Client: The target is the NusG-like N-terminal domain-containing protein from Mesorhizobium.

Target sequence: MNQRAKINCWYVVQSSVSSERKASDELKRAGYDVFCPVWRKEIRHNRTKKWTTREFPLFCRYMFVRLAAPDRCSELDDVDGVDKVLRVQGVPVPVDDDVIVRIRRAVDSGAFDETREHGYRLHAGDKVRIAEGQFLGLEGLIDAVKDSRKAKVLVSIFGRSVPTTIELENLAKVA

Starting minibinder: MESRKERRRRIEKSYKKYLKDLKEFFKDLGKPPGHPNKRYFKKEIMKSLKKSGKKAYEELLKQ

Predicted structure:
């Protein structure tokens, strides 16, 4: 028994397939502190002109639960909609608090949303950093958004602007 | 009663399974439509879980 057991940590819960809301609701109803990050998309119906807002899990099948002590993680396995908690040899593995804080801040600011008030949409002229692939870490300017999934980016390589097409999911807007 | 060598082997096997399970989890995370920055945060979560999992593994070996 080591007295260095961490308290008030965030643990990773995997829900059953397509059961993120069910698992989140059941965990909250049982009194747990749950963080299931979402993003919002506003959709305008062509014929009625009504706006509706849909929420989607930011990470399919995953959410985070804060527990006072790690020995309580076994209770989560029995909650309807919960598949498992990430563990090593039965020991739950926590996520760093700073990662949770950063995700929550981004969600709260609408950084992932596709809404009239908040949008993740990238526009021509936006400065971006590339988050994956052969251009990882390089910066560029959006030249054009080609469709909902791709943009033409003028990537800065050795002081030159090189046009390339990059998936939007691989771009992070620089403030 | 498990020997020290047997205990170490059991814990190592569990840690290898954890790493395999992480790989399966992140395969399931897919790229939901509509957001370019999801990959960045998936990587940050993965980095944290690899670090914390290694720490848990090392602490288990010390017991």

Consultant: The structures and effects discussed here are computed predictions, plausible but untested by experiment.

Client: What does Tyr15Leu+Tyr18Phe do in the binder's first helix?

Consultant: Predicted affinity decreases, so the starting design remains the baseline. Tyr15 rests against the target's Val88, a contact leucine fails to hold. Phe18 keeps the target's Val88 and Val93 but loses Arg87. Either mutation could be responsible.

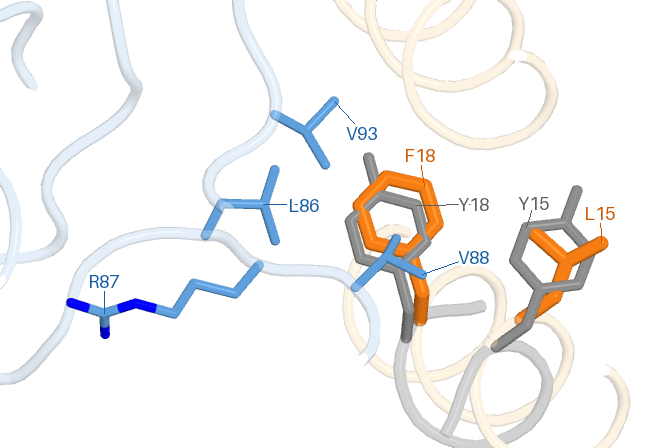
Tyr15Leu+Tyr18Phe near the target's Arg87, Val88 and Val93, with old side chains gray, new ones orange and target residues blue. Dashes in these pictures mark polar contacts in a single prediction; some don't hold up in repeat predictions, and the text doesn't count them.

Client: And Tyr18Phe+Lys31Asn?

Consultant: This is a predicted gain and becomes the baseline. Phe18 again gives up the target's Arg87 and stays against Val88 and Val93, a nonpolar surface that should suit a ring without a hydroxyl. Loop position 31 has no stable contact before or after. Neither mutation can take sole credit, but the result points to Tyr15Leu as the likelier problem in the previous mutant.

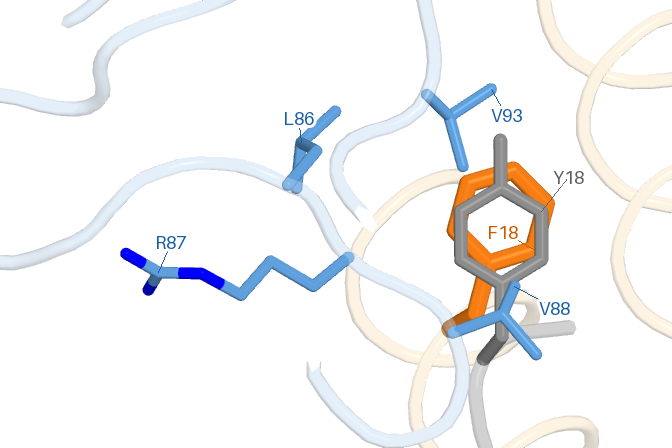
Tyr18Phe beside the target's Leu86, Arg87, Val88 and Val93.

Client: How about Asn37Ile+Phe41Val, in the second helix?

Consultant: Predicted affinity falls. Position 37 touches the target's Phe112 either way. Phe41 spans the target's Arg102, Ile103, Ala106 and Phe112, whereas valine reaches only Ile103 and Phe112. The binder's Lys38 and Tyr40 also lose hydrogen bonds to the target's Leu58 backbone and Arg102, respectively. The cost cannot be assigned to one mutation.

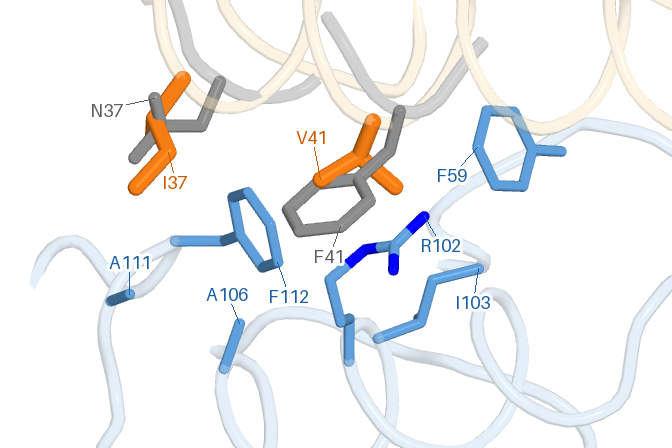
Asn37Ile+Phe41Val with the target's Arg102, Ile103, Ala106 and Phe112.

Client: What happens with Asp28Glu+Glu59Asp?

Consultant: Predicted affinity is essentially unchanged, and the baseline stays. In the binder's loop, Asp28 only grazes the target's Cys60, while the longer glutamate forms a salt bridge with Arg61. Position 59 stays uninvolved. An exposed salt bridge competes with water, which may be why the new one brings no net benefit.

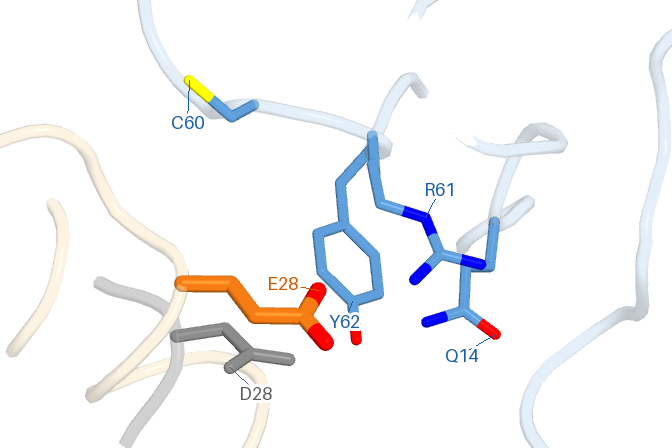
Asp28Glu near the target's Cys60 and Arg61.

Client: What about Ala56Ile?

Consultant: Predicted affinity increases, and we carry this mutation forward. Ala56, late in the second helix, only brushes the target's Val88 and Val91. Isoleucine fits against both and reaches Val93, while the binder's Ile11 picks up the target's Gln89. The larger hydrophobic side chain probably fills space that alanine leaves open on this patch of valines.

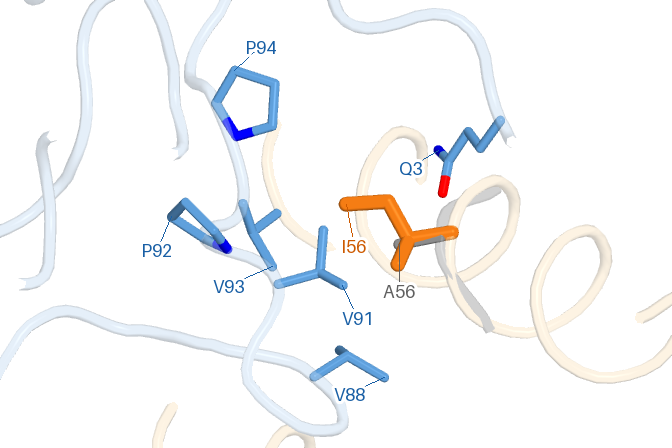
Ala56Ile among the target's Val88, Val91 and Val93, with the old binder overlaid on the new pose.

Client: How does Tyr15Gln+Arg39Leu fare?

Consultant: It gives a large predicted loss. Gln15 drops the tyrosine's contact with the target's Val88, and the binder's Asp21 loses both its salt bridge to the target's Lys84 and its contact with Leu86. Arg39 has no lasting contact in this baseline, nor does its replacement. I suspect position 15, since leucine there also loses Val88, though neither substitution appears alone.

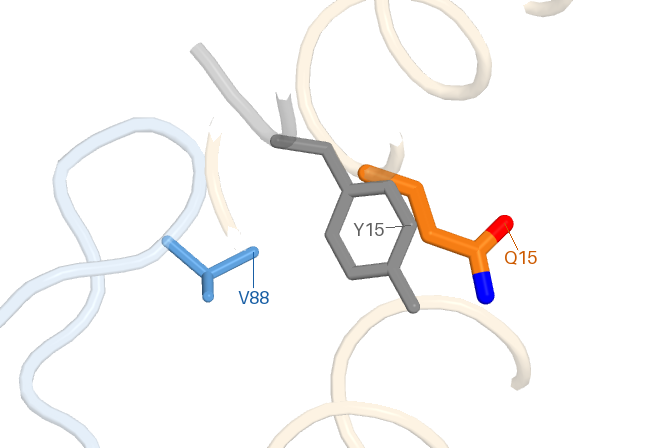
Tyr15Gln beside the target's Val88.

Client: And Ile56Asn+Glu59Phe?

Consultant: Predicted affinity drops sharply. Asn56 exchanges isoleucine's packing against the target's Val88, Val91 and Val93 for a hydrogen bond to the Pro92 backbone. Phe59, like the glutamate, finds no stable partner. A polar amide is probably a poor trade on this greasy patch, although Phe59 may share the blame.

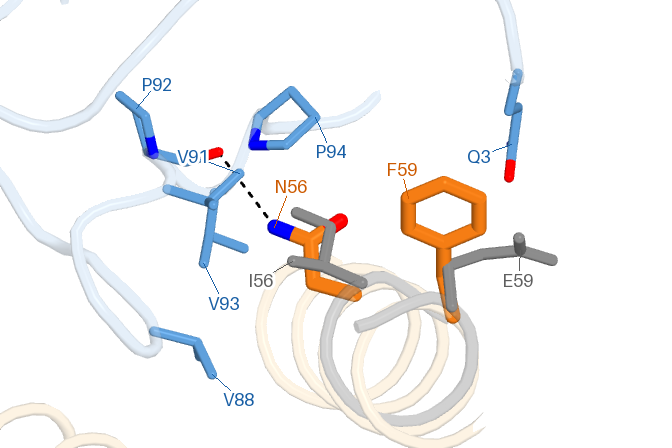
Ile56Asn+Glu59Phe with the target's Val88, Val91, Pro92 and Val93.

Client: What does Lys43Arg do?

Consultant: There is no appreciable predicted change. Neither side chain holds a contact with the target from this spot in the second helix, and the positive charge is preserved. We keep the baseline.

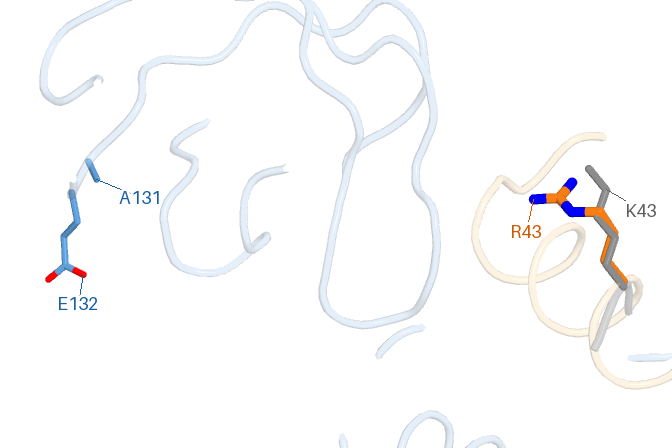
Lys43Arg with the target's Ala131 and Glu132.

Client: What about Ser48Arg?

Consultant: That is a predicted loss. Ser48, midway along the second helix, hydrogen-bonds to both the backbone and side chain of the target's Asp96. Arginine instead forms salt bridges with the target's Asp96 and Asp98 and touches Val99, but it approaches the positive Arg102. Elsewhere, the binder's Tyr15 leaves the target's Val88, and Lys38 loses its backbone hydrogen bond to Leu58. Repulsion and a disturbed fit appear to outweigh the new charge pairs.

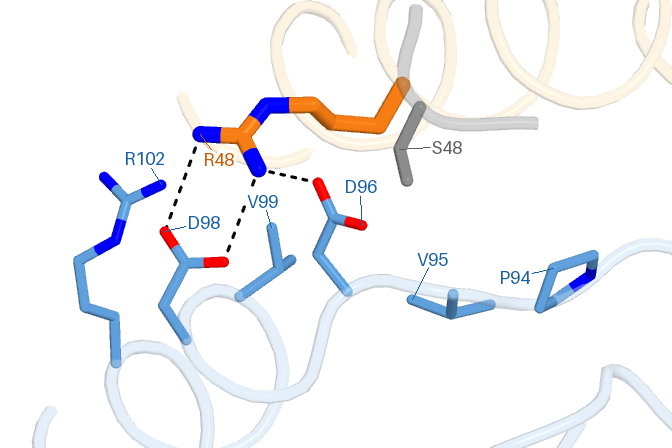
Ser48Arg near the target's Asp96, Asp98, Val99 and Arg102.

Client: And Phe41Ala?

Consultant: Predicted affinity holds about level, so the baseline stands. Alanine keeps the target's Ile103 and Phe112 but loses Arg102 and Ala106. The binder's Lys38 shifts away from the target's Phe59, toward Trp39 and a salt bridge with Glu114, which may compensate. The ring seems dispensable, so lost bulk at position 41 does not readily explain the Asn37Ile+Phe41Val result.

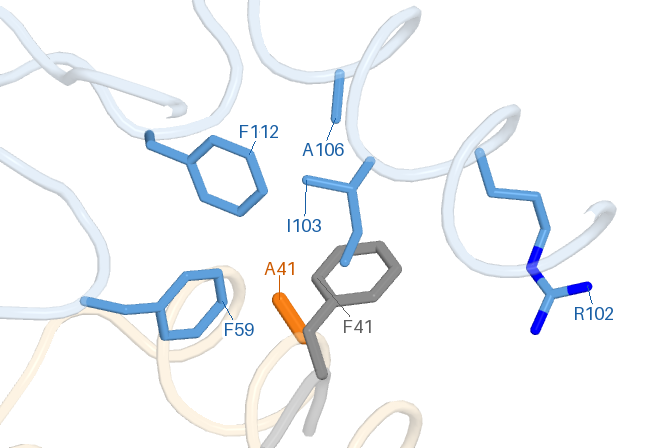
Phe41Ala with the target's Arg102, Ile103, Ala106 and Phe112.

Client: How about Lys43Arg+Ser52Ala?

Consultant: The prediction shows neither gain nor loss, and we keep neither mutation. Position 43 again stays out of the interface. Ala52 lacks serine's hydrogen bond to the backbone of the target's Pro94 but still nestles against that residue. Since Lys43Arg alone is neutral, the hydrogen bond probably adds little.

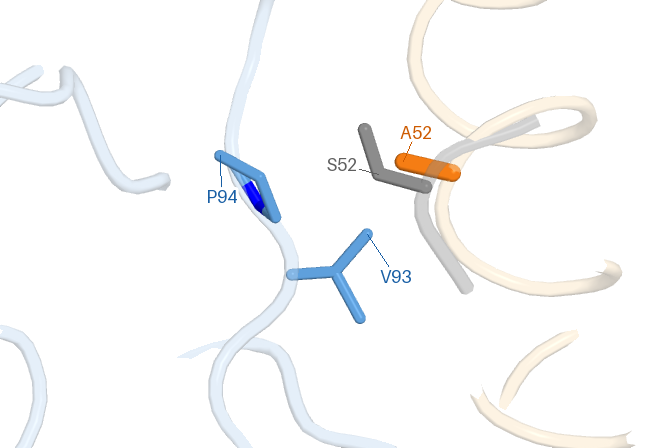
Ser52Ala beside the target's Val93 and Pro94.

Client: What happens with Phe41Arg?

Consultant: Predicted affinity decreases steeply. Arginine still touches the target's Ile103 and Phe112, but it loses Ala106 and brings a positive charge close to Arg102. The binder shifts, and its Ile11 and Lys38 lose contacts with the target's Gln89 and Phe59, respectively. Given that alanine is tolerated, the likely trouble is a charge in a largely hydrophobic site bordered by a like charge.

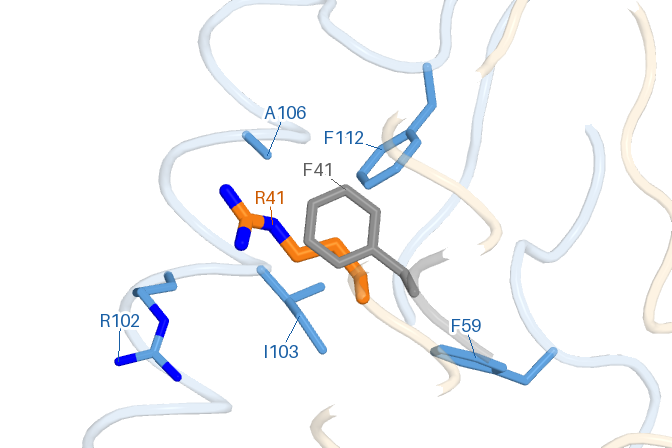
Phe41Arg with the target's Arg102, Ile103, Ala106 and Phe112.

Client: And Tyr15Trp+Leu49Lys?

Consultant: The predicted loss is large. In the baseline, Tyr15 meets the target's Val88, and Leu49, in the second helix, lies against Val12, Val93 and Val95. The mutant has no reliably predicted binding position, so its contacts are unknown. Burying lysine among valines should be costly, but the bulkier tryptophan could also contribute.

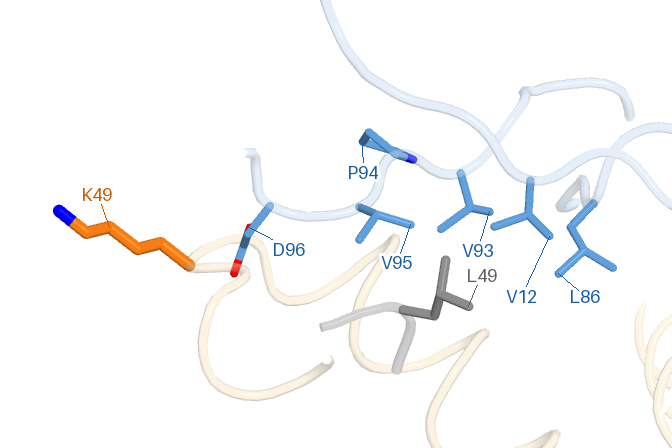
Leu49Lys near the target's Val12, Val93 and Val95, with the mutant overlaid on the baseline's pose.

Client: What does Lys17Glu+Arg39Lys do?

Consultant: It leaves predicted affinity much the same, and the baseline with it. Lys17, in the first helix, sits near the target's Lys84. Glutamate removes that pairing of like charges but forms no stable contact of its own, and position 39 has none before or after. The repulsion may simply be too weak to matter.

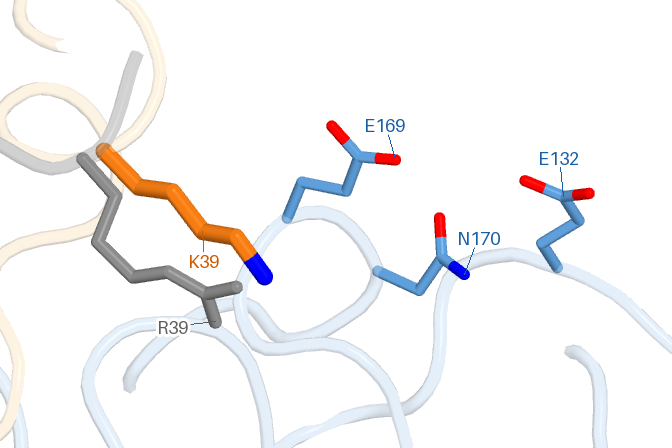
Arg39Lys with the target's Glu132, Glu169 and Asn170.

Client: How about Leu29Asn+Lys38Tyr?

Consultant: Predicted affinity rises, making this the new baseline. Asn29, in the loop, settles against the target's Cys60, which leucine only skims. Tyr38, early in the second helix, gives up lysine's hydrogen bond to the target's Leu58 backbone, but keeps packing against Leu58 and Phe59 and adds Phe112. A ring plausibly suits that hydrophobic, aromatic cluster. The loop also engages further, with Asn31 touching the target's Phe56 and the Gly34 backbone hydrogen-bonding to Glu114. The credit belongs to the pair.

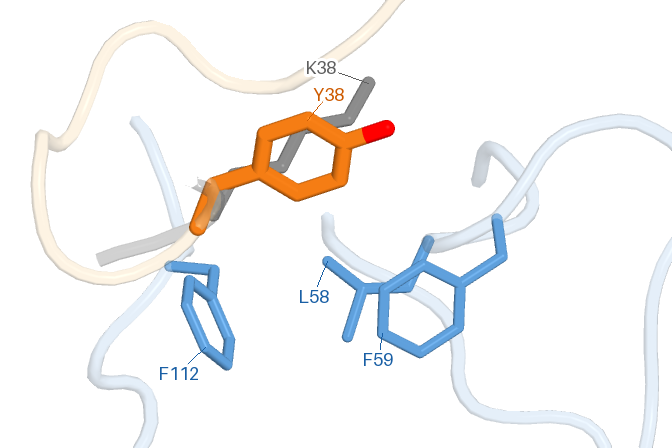
Lys38Tyr beside the target's Leu58, Phe59 and Phe112.

Client: And Glu59Arg?

Consultant: No real change is predicted, so the baseline stays. Glutamate has no stable contact near the end of the second helix, and arginine only glances off the target's Val91, while the binder's Asn29 loses its packing against Cys60. Charge at position 59 seems to matter little.

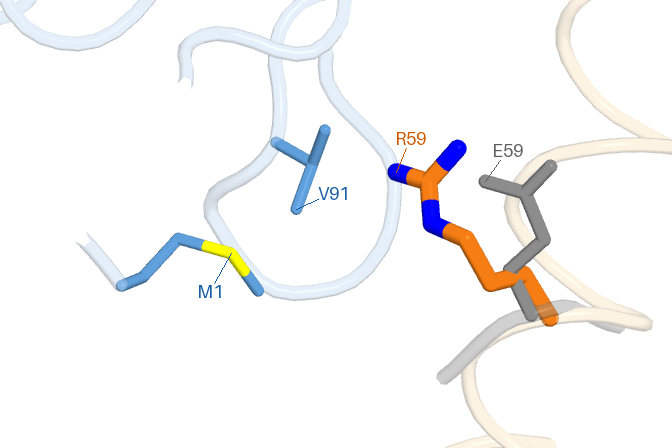
Glu59Arg with the target's Met1 and Val91.

Client: Which design comes out best overall?

Consultant: The one carrying Tyr18Phe+Leu29Asn+Lys31Asn+Lys38Tyr+Ala56Ile. It shows a large predicted gain over the start, and its interface is modelled with confidence.

Final sequence: MESRKERRRRIEKSYKKFLKDLKEFFKDNGNPPGHPNYRYFKKEIMKSLKKSGKKIYEELLKQ

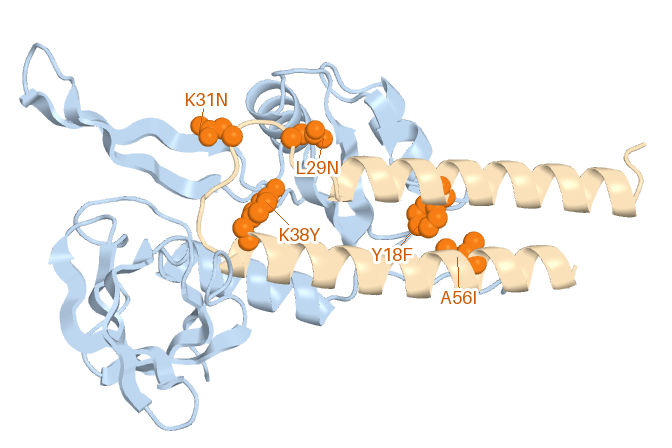
The final complex, with the target pale blue, the binder pale orange and side chains that differ from the start as orange spheres.

Client: So what does this target want from a binder?

Consultant: The predictions favor hydrophobic coverage of two regions. Around the target's Val88, Val91, Val93 and Val95, they favor Tyr15, Phe18, Leu49 and a substantial nonpolar side chain at 56, where isoleucine has the most direct support. Every mutant replacing Tyr15 has lower predicted affinity, though each carries a second mutation. Around the target's Leu58, Phe59, Ile103 and Phe112, the best design uses Tyr38, Phe41 and Ile45, with Asn29 in the adjoining loop. Position 41 accepts phenylalanine or alanine, while Ile45 is supported only by its contacts.

Between these regions, the predictions favor a small hydrogen-bonding serine at 48, facing the target's Asp96. Position 52 takes serine or alanine, and 43 and 59 tolerate some swaps among charged residues. They argue against arginine at 41 or 48, near the target's Arg102, and probably against polar or charged side chains at 49 and 56. Extra salt bridges alone bring no predicted gain in these mutants, so close nonpolar fit comes first.